Tuning a nanobody against a cupin protein

The target is a cupin domain-containing protein from Bacillaceae: MTIKKAEESQTFNDARFTKNILFKEEGTTAFILNFLPGQTLPPHPHPGAHVYLFVMEGSGICTIDNEKHDISAKDVIHCEDKQILSVENNGHAPLSIYVVLAKKS

The starting binder is a nanobody (VHH): QVQLQESGGGLVQAGGSLRLSCAASGSIPSDNPMGWYRQAPGKQREFVAISFEDKTLYAGSVKGRFTISRDNAKNTVYLQMNSLEPEDTAVYYCNVMKDDVFYWGQGTQVTVSA

Structure prediction before any mutation:
């Protein structure tokens, strides 16, 4: 059993979003993405993995295959491996998202 | 340690065509996503197209006019741009994702005159 305080991985960089890995196991990776206002995660797929996102704090836009969705704290999102995912912090406050990549069997 | 070099930009009249190329250095697995983005003056960088395995996705504004393709043997991605319009004027950037890291090129200028 390993317990980590998520807030210790809510670190930010003025130049680009940050990705802080919490757990990396065979077939599964869990991390936190952190975005200052105006920062983005470019559109991209996650080949061979389901993507699960939980918005910890803040708000933004999540785009899946060109469909934009407003997201905010407590939203839970699932993205299939071949869908093209992007995230944007279009607000004025920090955005943090907990993410799990789960390889498909 | 991926370096990207775009080429093929230039000045073209509306209705014309250009083909952009982006060569990646280093070893890139054939299934790594590669794509094109653009940034017009005073605007944020926007998505244009991405190629990943046998899937492609285009921004709505370019669908039907632009075609992304790639030559995995040369680690190169192309963007064929047809029916160009003045609003397509931008710096075009190549992108590749490898090992969860985004690598960007330096950009190539495309200018479409009326």
């Amino acid at each position: 059993m390993t317990i980590k305080k998520a807030e210790e991985s809510q670190t930010f960089n003025d130049a680009r979003f940050t990705k802080n890995i919490l757990f990396k196991e065979e077939g599964t990776t869990a991390f936190i993405l952190n975005f200052l206002p105006g920062q983005t995660l470019p559109p991209h797929p996650h080949p061979g993995a389901h993507v699960y996102l939980f918005v910890m704090e803040g708000s933004g836009i999540c785009t899946i295959d060109n469909e934009k969705h407003d997201i905010s704290a407590k939203d839970v999102i699932h993205c299939e491996d071949k869908q093209i995912l992007s995230v944007e912090n279009n607000g004025h406050a920090p955005l943090s998202i907990y993410v799990v990549l789960a390889k498909k069997s | 340690q991926v370096q990207l070099q775009e080429s093929g930009g230039g000045l073209v009249q509306a209705g014309g065509s250009l083909r952009l190329s982006c060569a990646a250095s280093g070893s890139i697995p054939s299934d790594n996503p590669m794509g094109w983005y653009r940034q017009a003056p005073g605007k944020q960088r926007e998505f244009v197209a991405i190629s990943f395995e046998d899937k492609t996705l285009y921004a709505g504004s370019v669908k039907g006019r632009f075609t992304i393709s790639r030559d995995n043997a040369k680690n190169t991605v192309y963007l064929q741009m047809n029916s160009l319009e003045p609003e397509d004027t931008a710096v075009y950037y190549c992108n590749v994702m490898k090992d969860d890291v985004f690598y960007w090129g330096q950009g190539t200028q495309v200018t479409v005159s009326a």

The site centres on a proline-rich target loop, P42, P43, H44 and P45, along with D65, N66, K82 and I84. The binder meets that loop with P33 in CDR1, F52 in CDR2, M97 and F102 in CDR3, and framework residues Y37, F47 and W104. Binder K55 forms a salt bridge with target D65, as does binder D100 with target K19. Numbering is sequential along each chain and follows no antibody scheme.

Every structure and every effect on binding here is computed by a prediction model, and none is measured. Each round alters the baseline, the best design so far, which at first is the starting nanobody.

1. What does M to R at position 97, in CDR3, do? Predicted binding is weaker. M97 rests against target H44, and the arginine variant has no reliable modelled placement. Swapping a nonpolar side chain for a charged one may be costly in these surroundings.

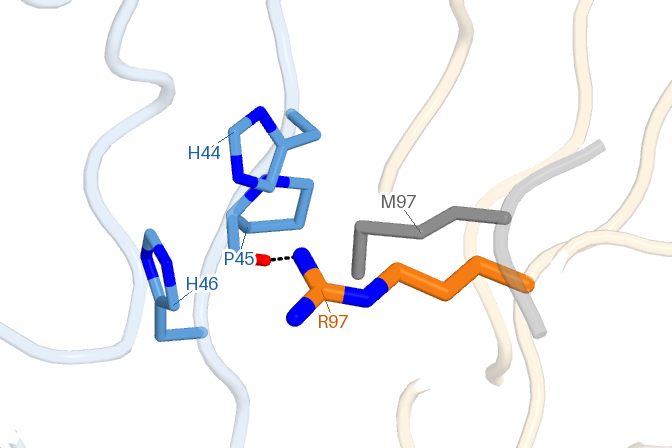
M to R at position 97, with the old side chain in gray, the new one in orange and target H44, P45 and H46 in blue. Throughout, dashed lines are the polar contacts of just the one model drawn; the discussion ignores those that don't recur across predictions.

2. How about F to L at position 52, Y to L at 58 and D to S at 100? This design is predicted to bind far more weakly. In the baseline, F52 lies against target P45 and K82, the Y58 backbone hydrogen-bonds to target N66, and D100 pairs with target K19. Losing the F52 ring or the charge could matter, but the new arrangement is too uncertain to tell.

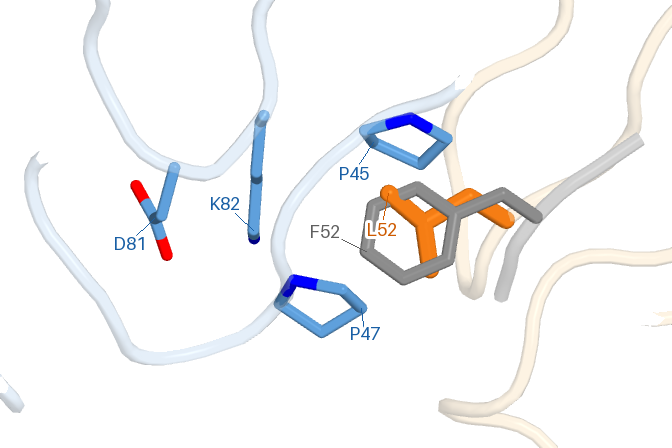
F to L at position 52, with target P45, P47, D81 and K82.

3. What follows from F to Y at position 52 and E to N at 53, both in CDR2? The pair weakens predicted binding. E53 only grazes target P47 and K82, while tyrosine adds a polar hydroxyl to the ring that meets target P45. Without a dependable model of the complex, neither change can be singled out.

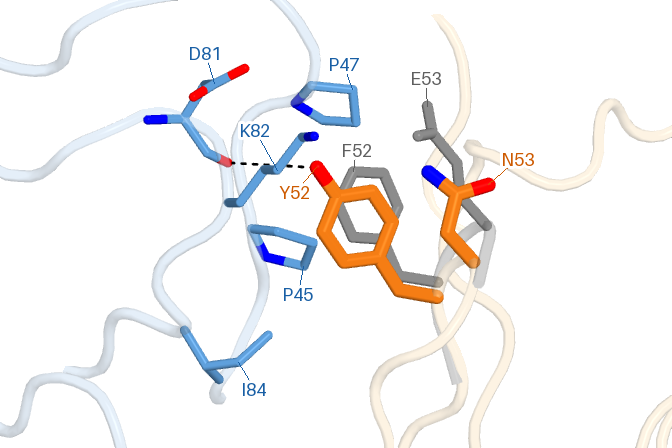
F to Y at position 52 and E to N at 53, near target P45, P47 and K82.

4. What if K to M at position 55 joins A to S at 59 and M to Y at 97? The variant is predicted to bind more weakly. Methionine cannot keep the salt bridge to target D65, tyrosine enlarges the residue facing target H44, and A59 only skims target N66. The new contacts are unresolved.

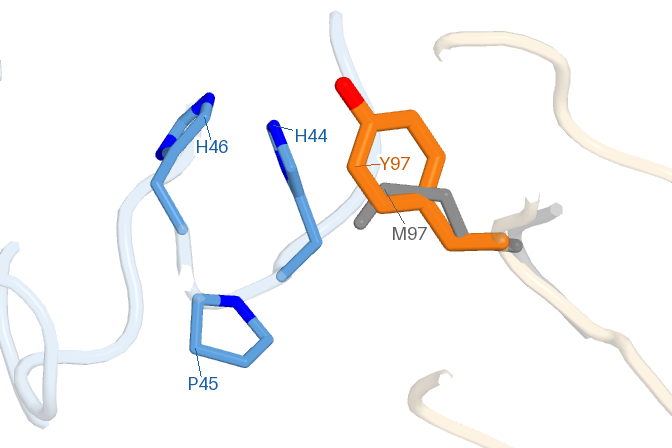
M to Y at position 97, with target H44, P45 and H46.

5. How do I to F at position 50 and K to Y at 55 fare? Predicted binding is about the same, so the baseline stays. The binder shifts: I50 met target I84 and K55 met target D65 and K82, but both new rings settle on target P45 and P47. Binder F47 and L57 find new packing while P33, Y37 and F52 lose some, apparently an even trade.

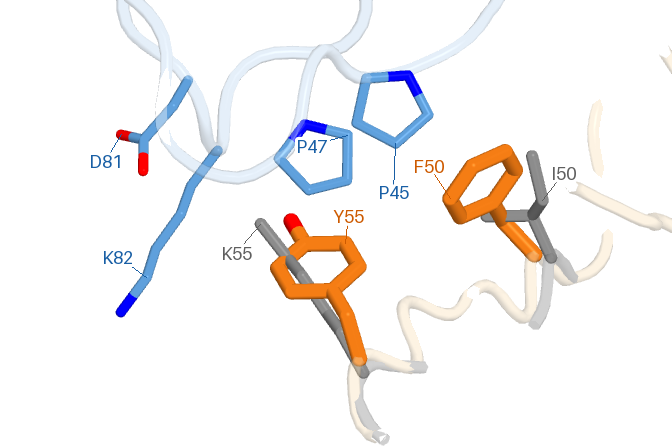
K to Y at position 55 and I to F at 50, with the old binder overlaid on the new pose beside target P45, P47, D81 and K82.

6. What happens with F to L at position 52 and D to Q at 100? Binding is predicted to be weaker. Leucine offers no flat face to target P45, and neutral glutamine cannot form a salt bridge with target K19. Either is a plausible cause, though the variant cannot be placed with confidence.

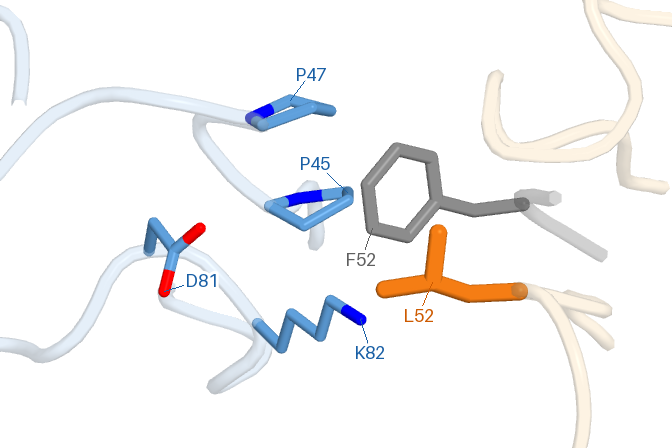
F to L at position 52, beside target P45, P47, D81 and K82.

7. What comes of D to N at position 31, K to T at 55 and F to Y at 102, one in each CDR? Predicted binding weakens. D31 has no stable partner, K55 pairs with target D65, and F102 sits against target L41, P42 and H44. A hydroxyl may suit that largely nonpolar patch poorly, but no trustworthy structure confirms it.

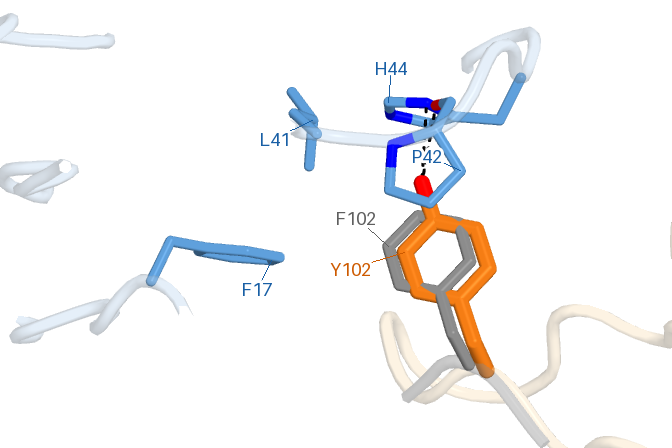
F to Y at position 102, with target F17, L41, P42 and H44.

8. And K to Q at position 55, Y to T at 58 and M to F at 97? Predicted binding holds level, and the changes are not kept. Q55 gives up the salt bridge but leans on target K82, while F97 takes over the packing on target H44. T58 retains the hydrogen bond to target N66, which needs only the binder's backbone.

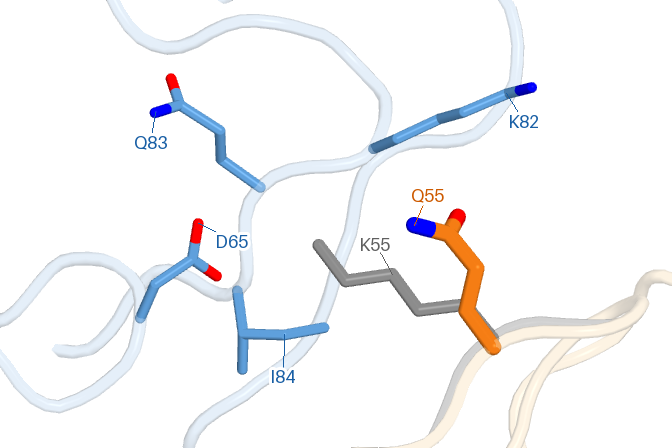
K to Q at position 55, with target D65, K82, Q83 and I84.

9. What is the effect of F to W at position 52, D to Y at 100 and F to D at 102? Predicted binding is much weaker. The changes enlarge the ring at target P45, remove the charge facing target K19 and put an acid where F102 met target L41 and P42. Any of these could hurt, and no clear binding geometry emerges.

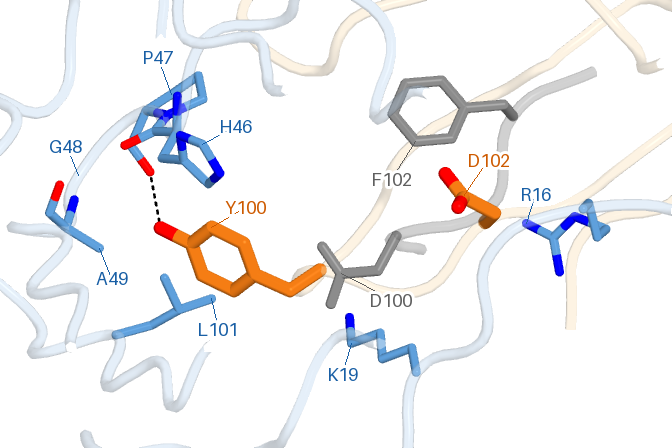
D to Y at position 100 and F to D at 102, with target residues including R16, K19, H46 and P47.

10. Where do F to D at position 52, Y to P at 58 and F to Y at 102 lead? The result is predicted to bind much more weakly. Aspartate is a poor stand-in for a ring against target P45, and proline may distort the backbone that bonds to target N66. Both are inferences, since the variant's placement is uncertain.

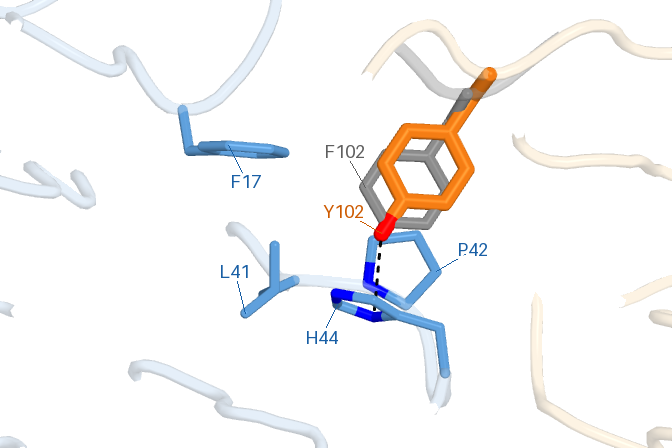
F to Y at position 102, beside target F17, L41, P42 and H44.

11. What does K to S at position 55 do alone? It leaves predicted binding essentially unchanged, and the baseline stands. The short serine loses the salt bridge to target D65 and the hydrogen bond to the target K82 backbone, and binder F52 also parts from K82. The lysine's interactions therefore seem to add little overall, perhaps because water competes for them.

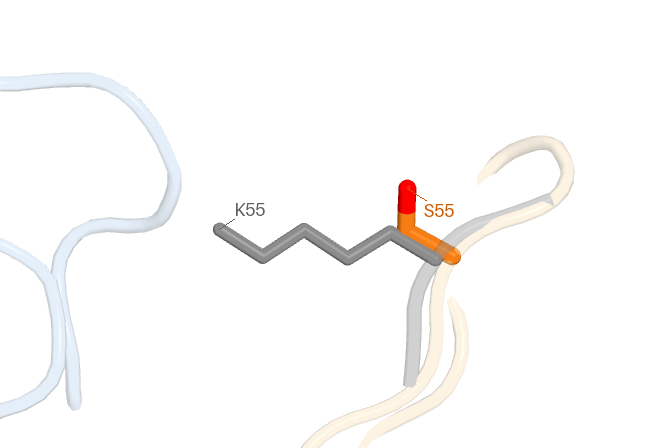
K to S at position 55, with the old binder overlaid on the new pose and no target residue near enough to draw.

12. How does the binder take F to A at position 52, Y to F at 58 and F to L at 102? Predicted binding is far weaker. Alanine removes most of the surface that covered target P45 and K82, and leucine replaces the ring by target H44. With the new contacts unknown, position 52 is a reasonable suspect but unproven.

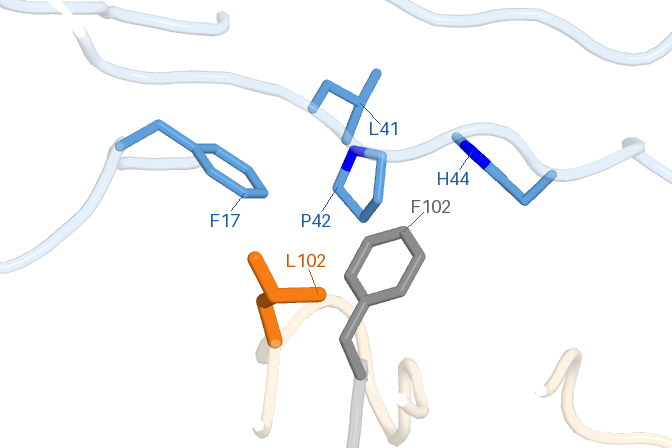
F to L at position 102, with target F17, L41, P42 and H44.

13. What about D to A at position 31, in CDR1? There is no appreciable change in predicted binding, so D31 stays. The aspartate has no lasting contact, and alanine merely brushes target P47. Although binder I50 picks up target H44, position 31 looks peripheral.

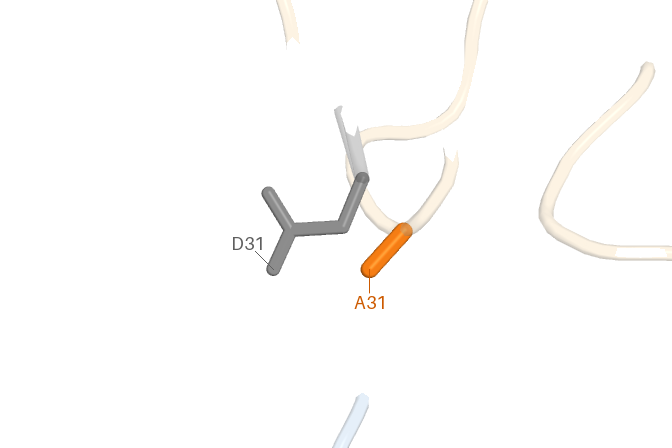
D to A at position 31, with no target residue near enough to draw.

14. What do P to A at position 33 and E to L at 53 bring? The design is predicted to bind more tightly and becomes the baseline. A33 keeps the contact with target P45. L53 rests on target K82, which glutamate hardly reached, perhaps favoring the lysine's hydrocarbon stem. Binder Q44 gains a hydrogen bond to the target A15 backbone and K55 packs against target D65, while Y37 releases target P43 and I50 leaves target I84. The credit cannot be divided between the changes.

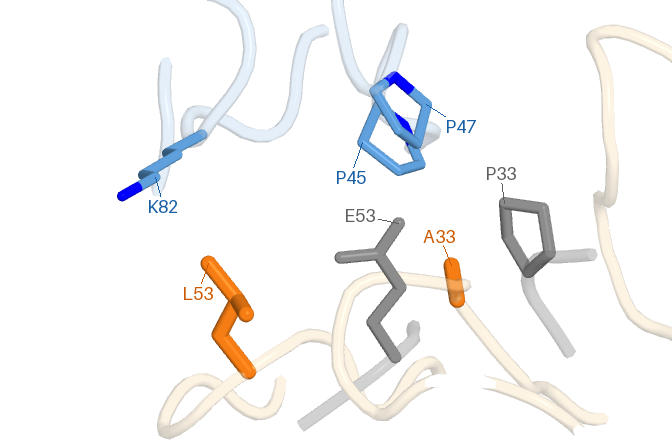
P to A at position 33 and E to L at 53, with target P45, P47 and K82.

15. How does L to Q at position 57, in CDR2, play out? Predicted binding is stronger, and Q57 joins the baseline. Leucine lay against target D65, N66 and I84, whereas glutamine meets P43 and N66. Binder I50 also reaches target P43, and the T56 backbone hydrogen-bonds to target N66. An amide probably suits this partly polar spot better than a purely hydrophobic side chain.

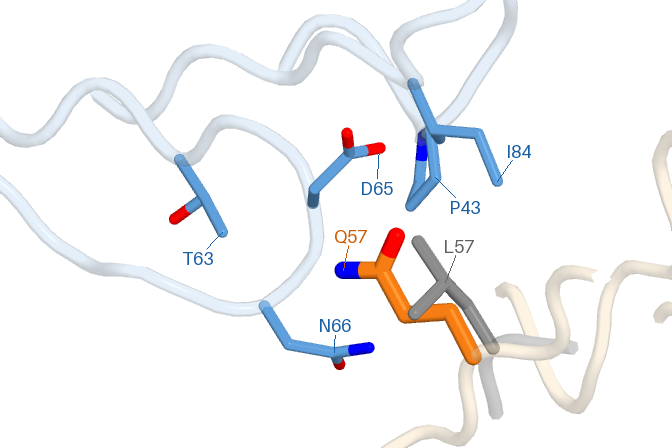
L to Q at position 57, with target P43, T63, D65, N66 and I84.

16. What happens with P to T at position 29 and M to R at 97? Predicted binding is comparable, so neither is adopted. Position 29 makes no steady contact either way. Where M97 lay on target H44 and P45, R97 lies on H44 and P47 and hydrogen-bonds to H44 and the P45 backbone. Arginine seems tolerated in this setting, unlike in round 1, but its bonds may only repay the cost of shedding water.

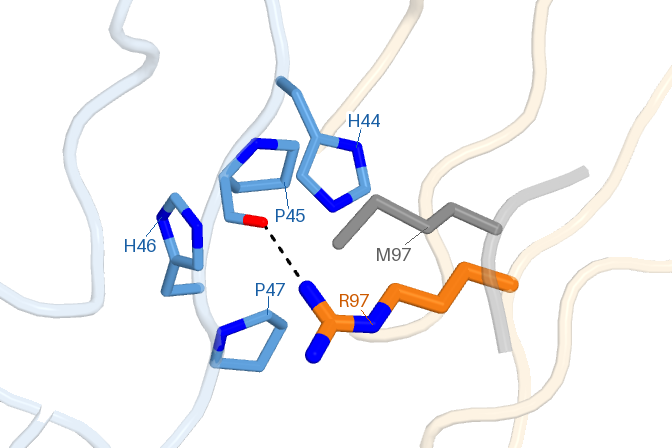
M to R at position 97, with target H44, P45, H46 and P47.

17. What results from A to N at position 33 and I to V at 50? This version is predicted to bind more weakly. N33 still meets target P45, while the shorter V50 trades target P43 for I84. Binder F52 gains target D81, and binder D99 and D100 form salt bridges with target K103 and K19, respectively. Lost packing on P43, or a polar group beside P45, may outweigh those gains.

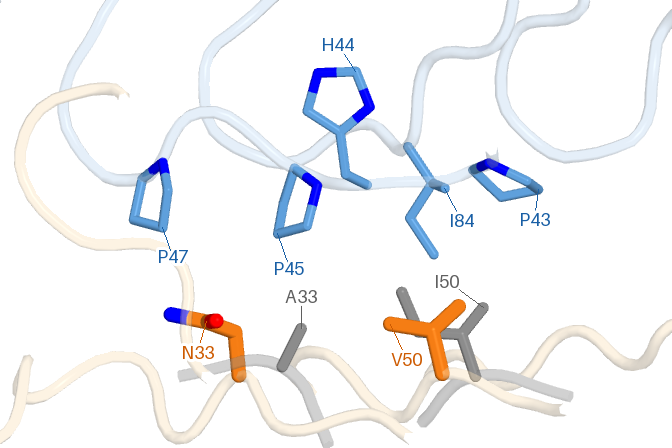
I to V at position 50 and A to N at 33, with target P43, P45 and I84 among the residues drawn.

18. How about I to M at position 50 with F to Y at 52? Predicted binding comes out weaker. M50 keeps target P43 and adds P45 and I84. Y52 preserves the ring's packing on target P45, P47, K82 and I84 and adds a hydrogen bond to the D81 backbone. These contacts do not explain the loss.

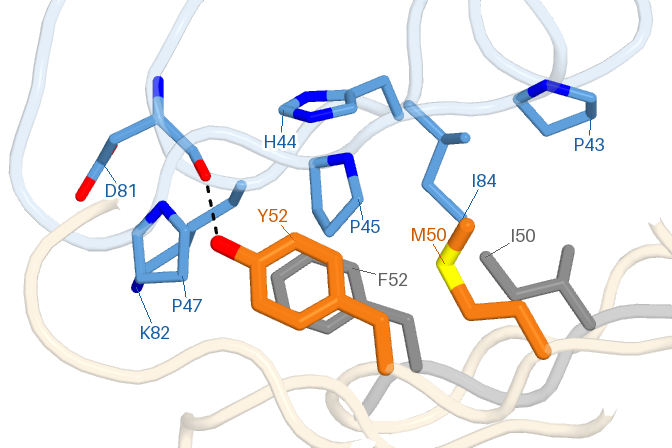
F to Y at position 52 and I to M at 50, near target P43, P45, D81, K82 and I84.

19. What do P to T at position 29, M to R at 97 and F to Q at 102 do together? Predicted binding is stronger, and all three are kept. T29 has no steady contact, and R97 packs against target H44 but no longer P45. Round 16 differs only in lacking Q102, so that change makes the difference in this background. F102 by now only grazes target H44, and Q102 has no stable partner, so direct contacts offer no explanation. A polar residue may simply suit a position that has drifted off the interface.

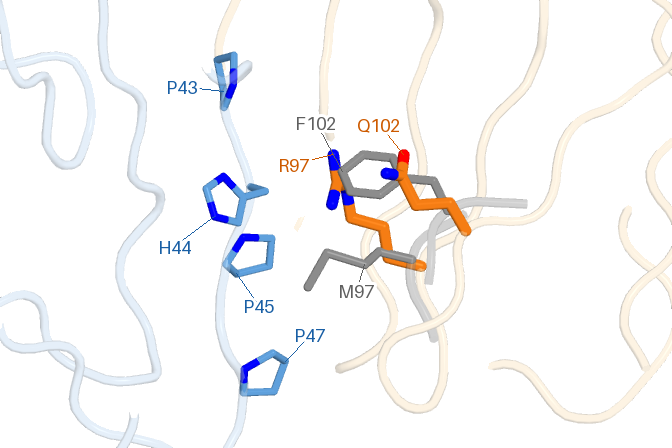
M to R at position 97 and F to Q at 102, with target P43, H44, P45 and P47.

The best design is the one from round 19: QVQLQESGGGLVQAGGSLRLSCAASGSITSDNAMGWYRQAPGKQREFVAISFLDKTQYAGSVKGRFTISRDNAKNTVYLQMNSLEPEDTAVYYCNVRKDDVQYWGQGTQVTVSA

It carries T29, A33, L53, Q57, R97 and Q102. Its interface is modelled with confidence, and it is predicted to bind far more tightly than the starting nanobody.

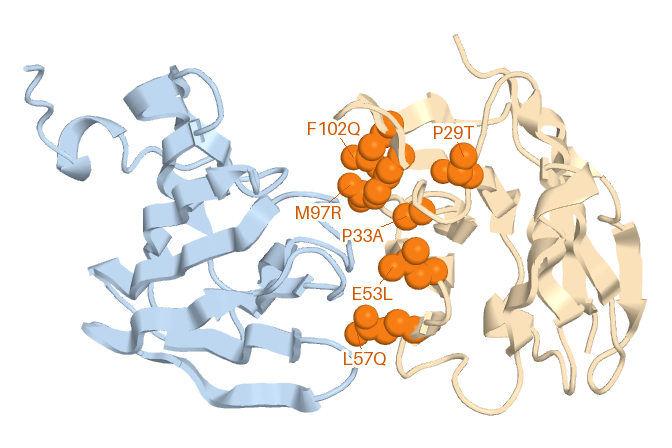
The final complex, with the target in pale blue, the binder in pale orange and the side chains that differ from the start as orange spheres.

So what does this target want? The predictions favor nonpolar cover for its proline-rich loop. Binder Y37 and F47 lie on target P42, F47 and I50 on P43, and a small A33 on P45. Binder F52 spans target P45, P47, K82 and I84, and phenylalanine is the safest choice there. Every design that replaces it, even with tyrosine, has weaker predicted binding, although it is never changed alone.

Around that core, the predictions favor glutamine at binder position 57 beside target P43 and N66, with the neighboring CDR2 backbone bonding to N66. They also favor leucine at 53 against target K82, tested together with alanine at 33. Position 97 faces target H44, where methionine, phenylalanine or arginine can serve depending on the surrounding sequence. With T29 and R97 in place, glutamine is preferred to phenylalanine at 102.

The predictions argue against replacing F52, against combining asparagine at 33 with valine at 50, and against chasing polar contacts for their own sake. The starting binder's K55 salt bridge can go with little predicted effect, and designs that gain salt bridges or a hydrogen bond can still be predicted to bind more weakly.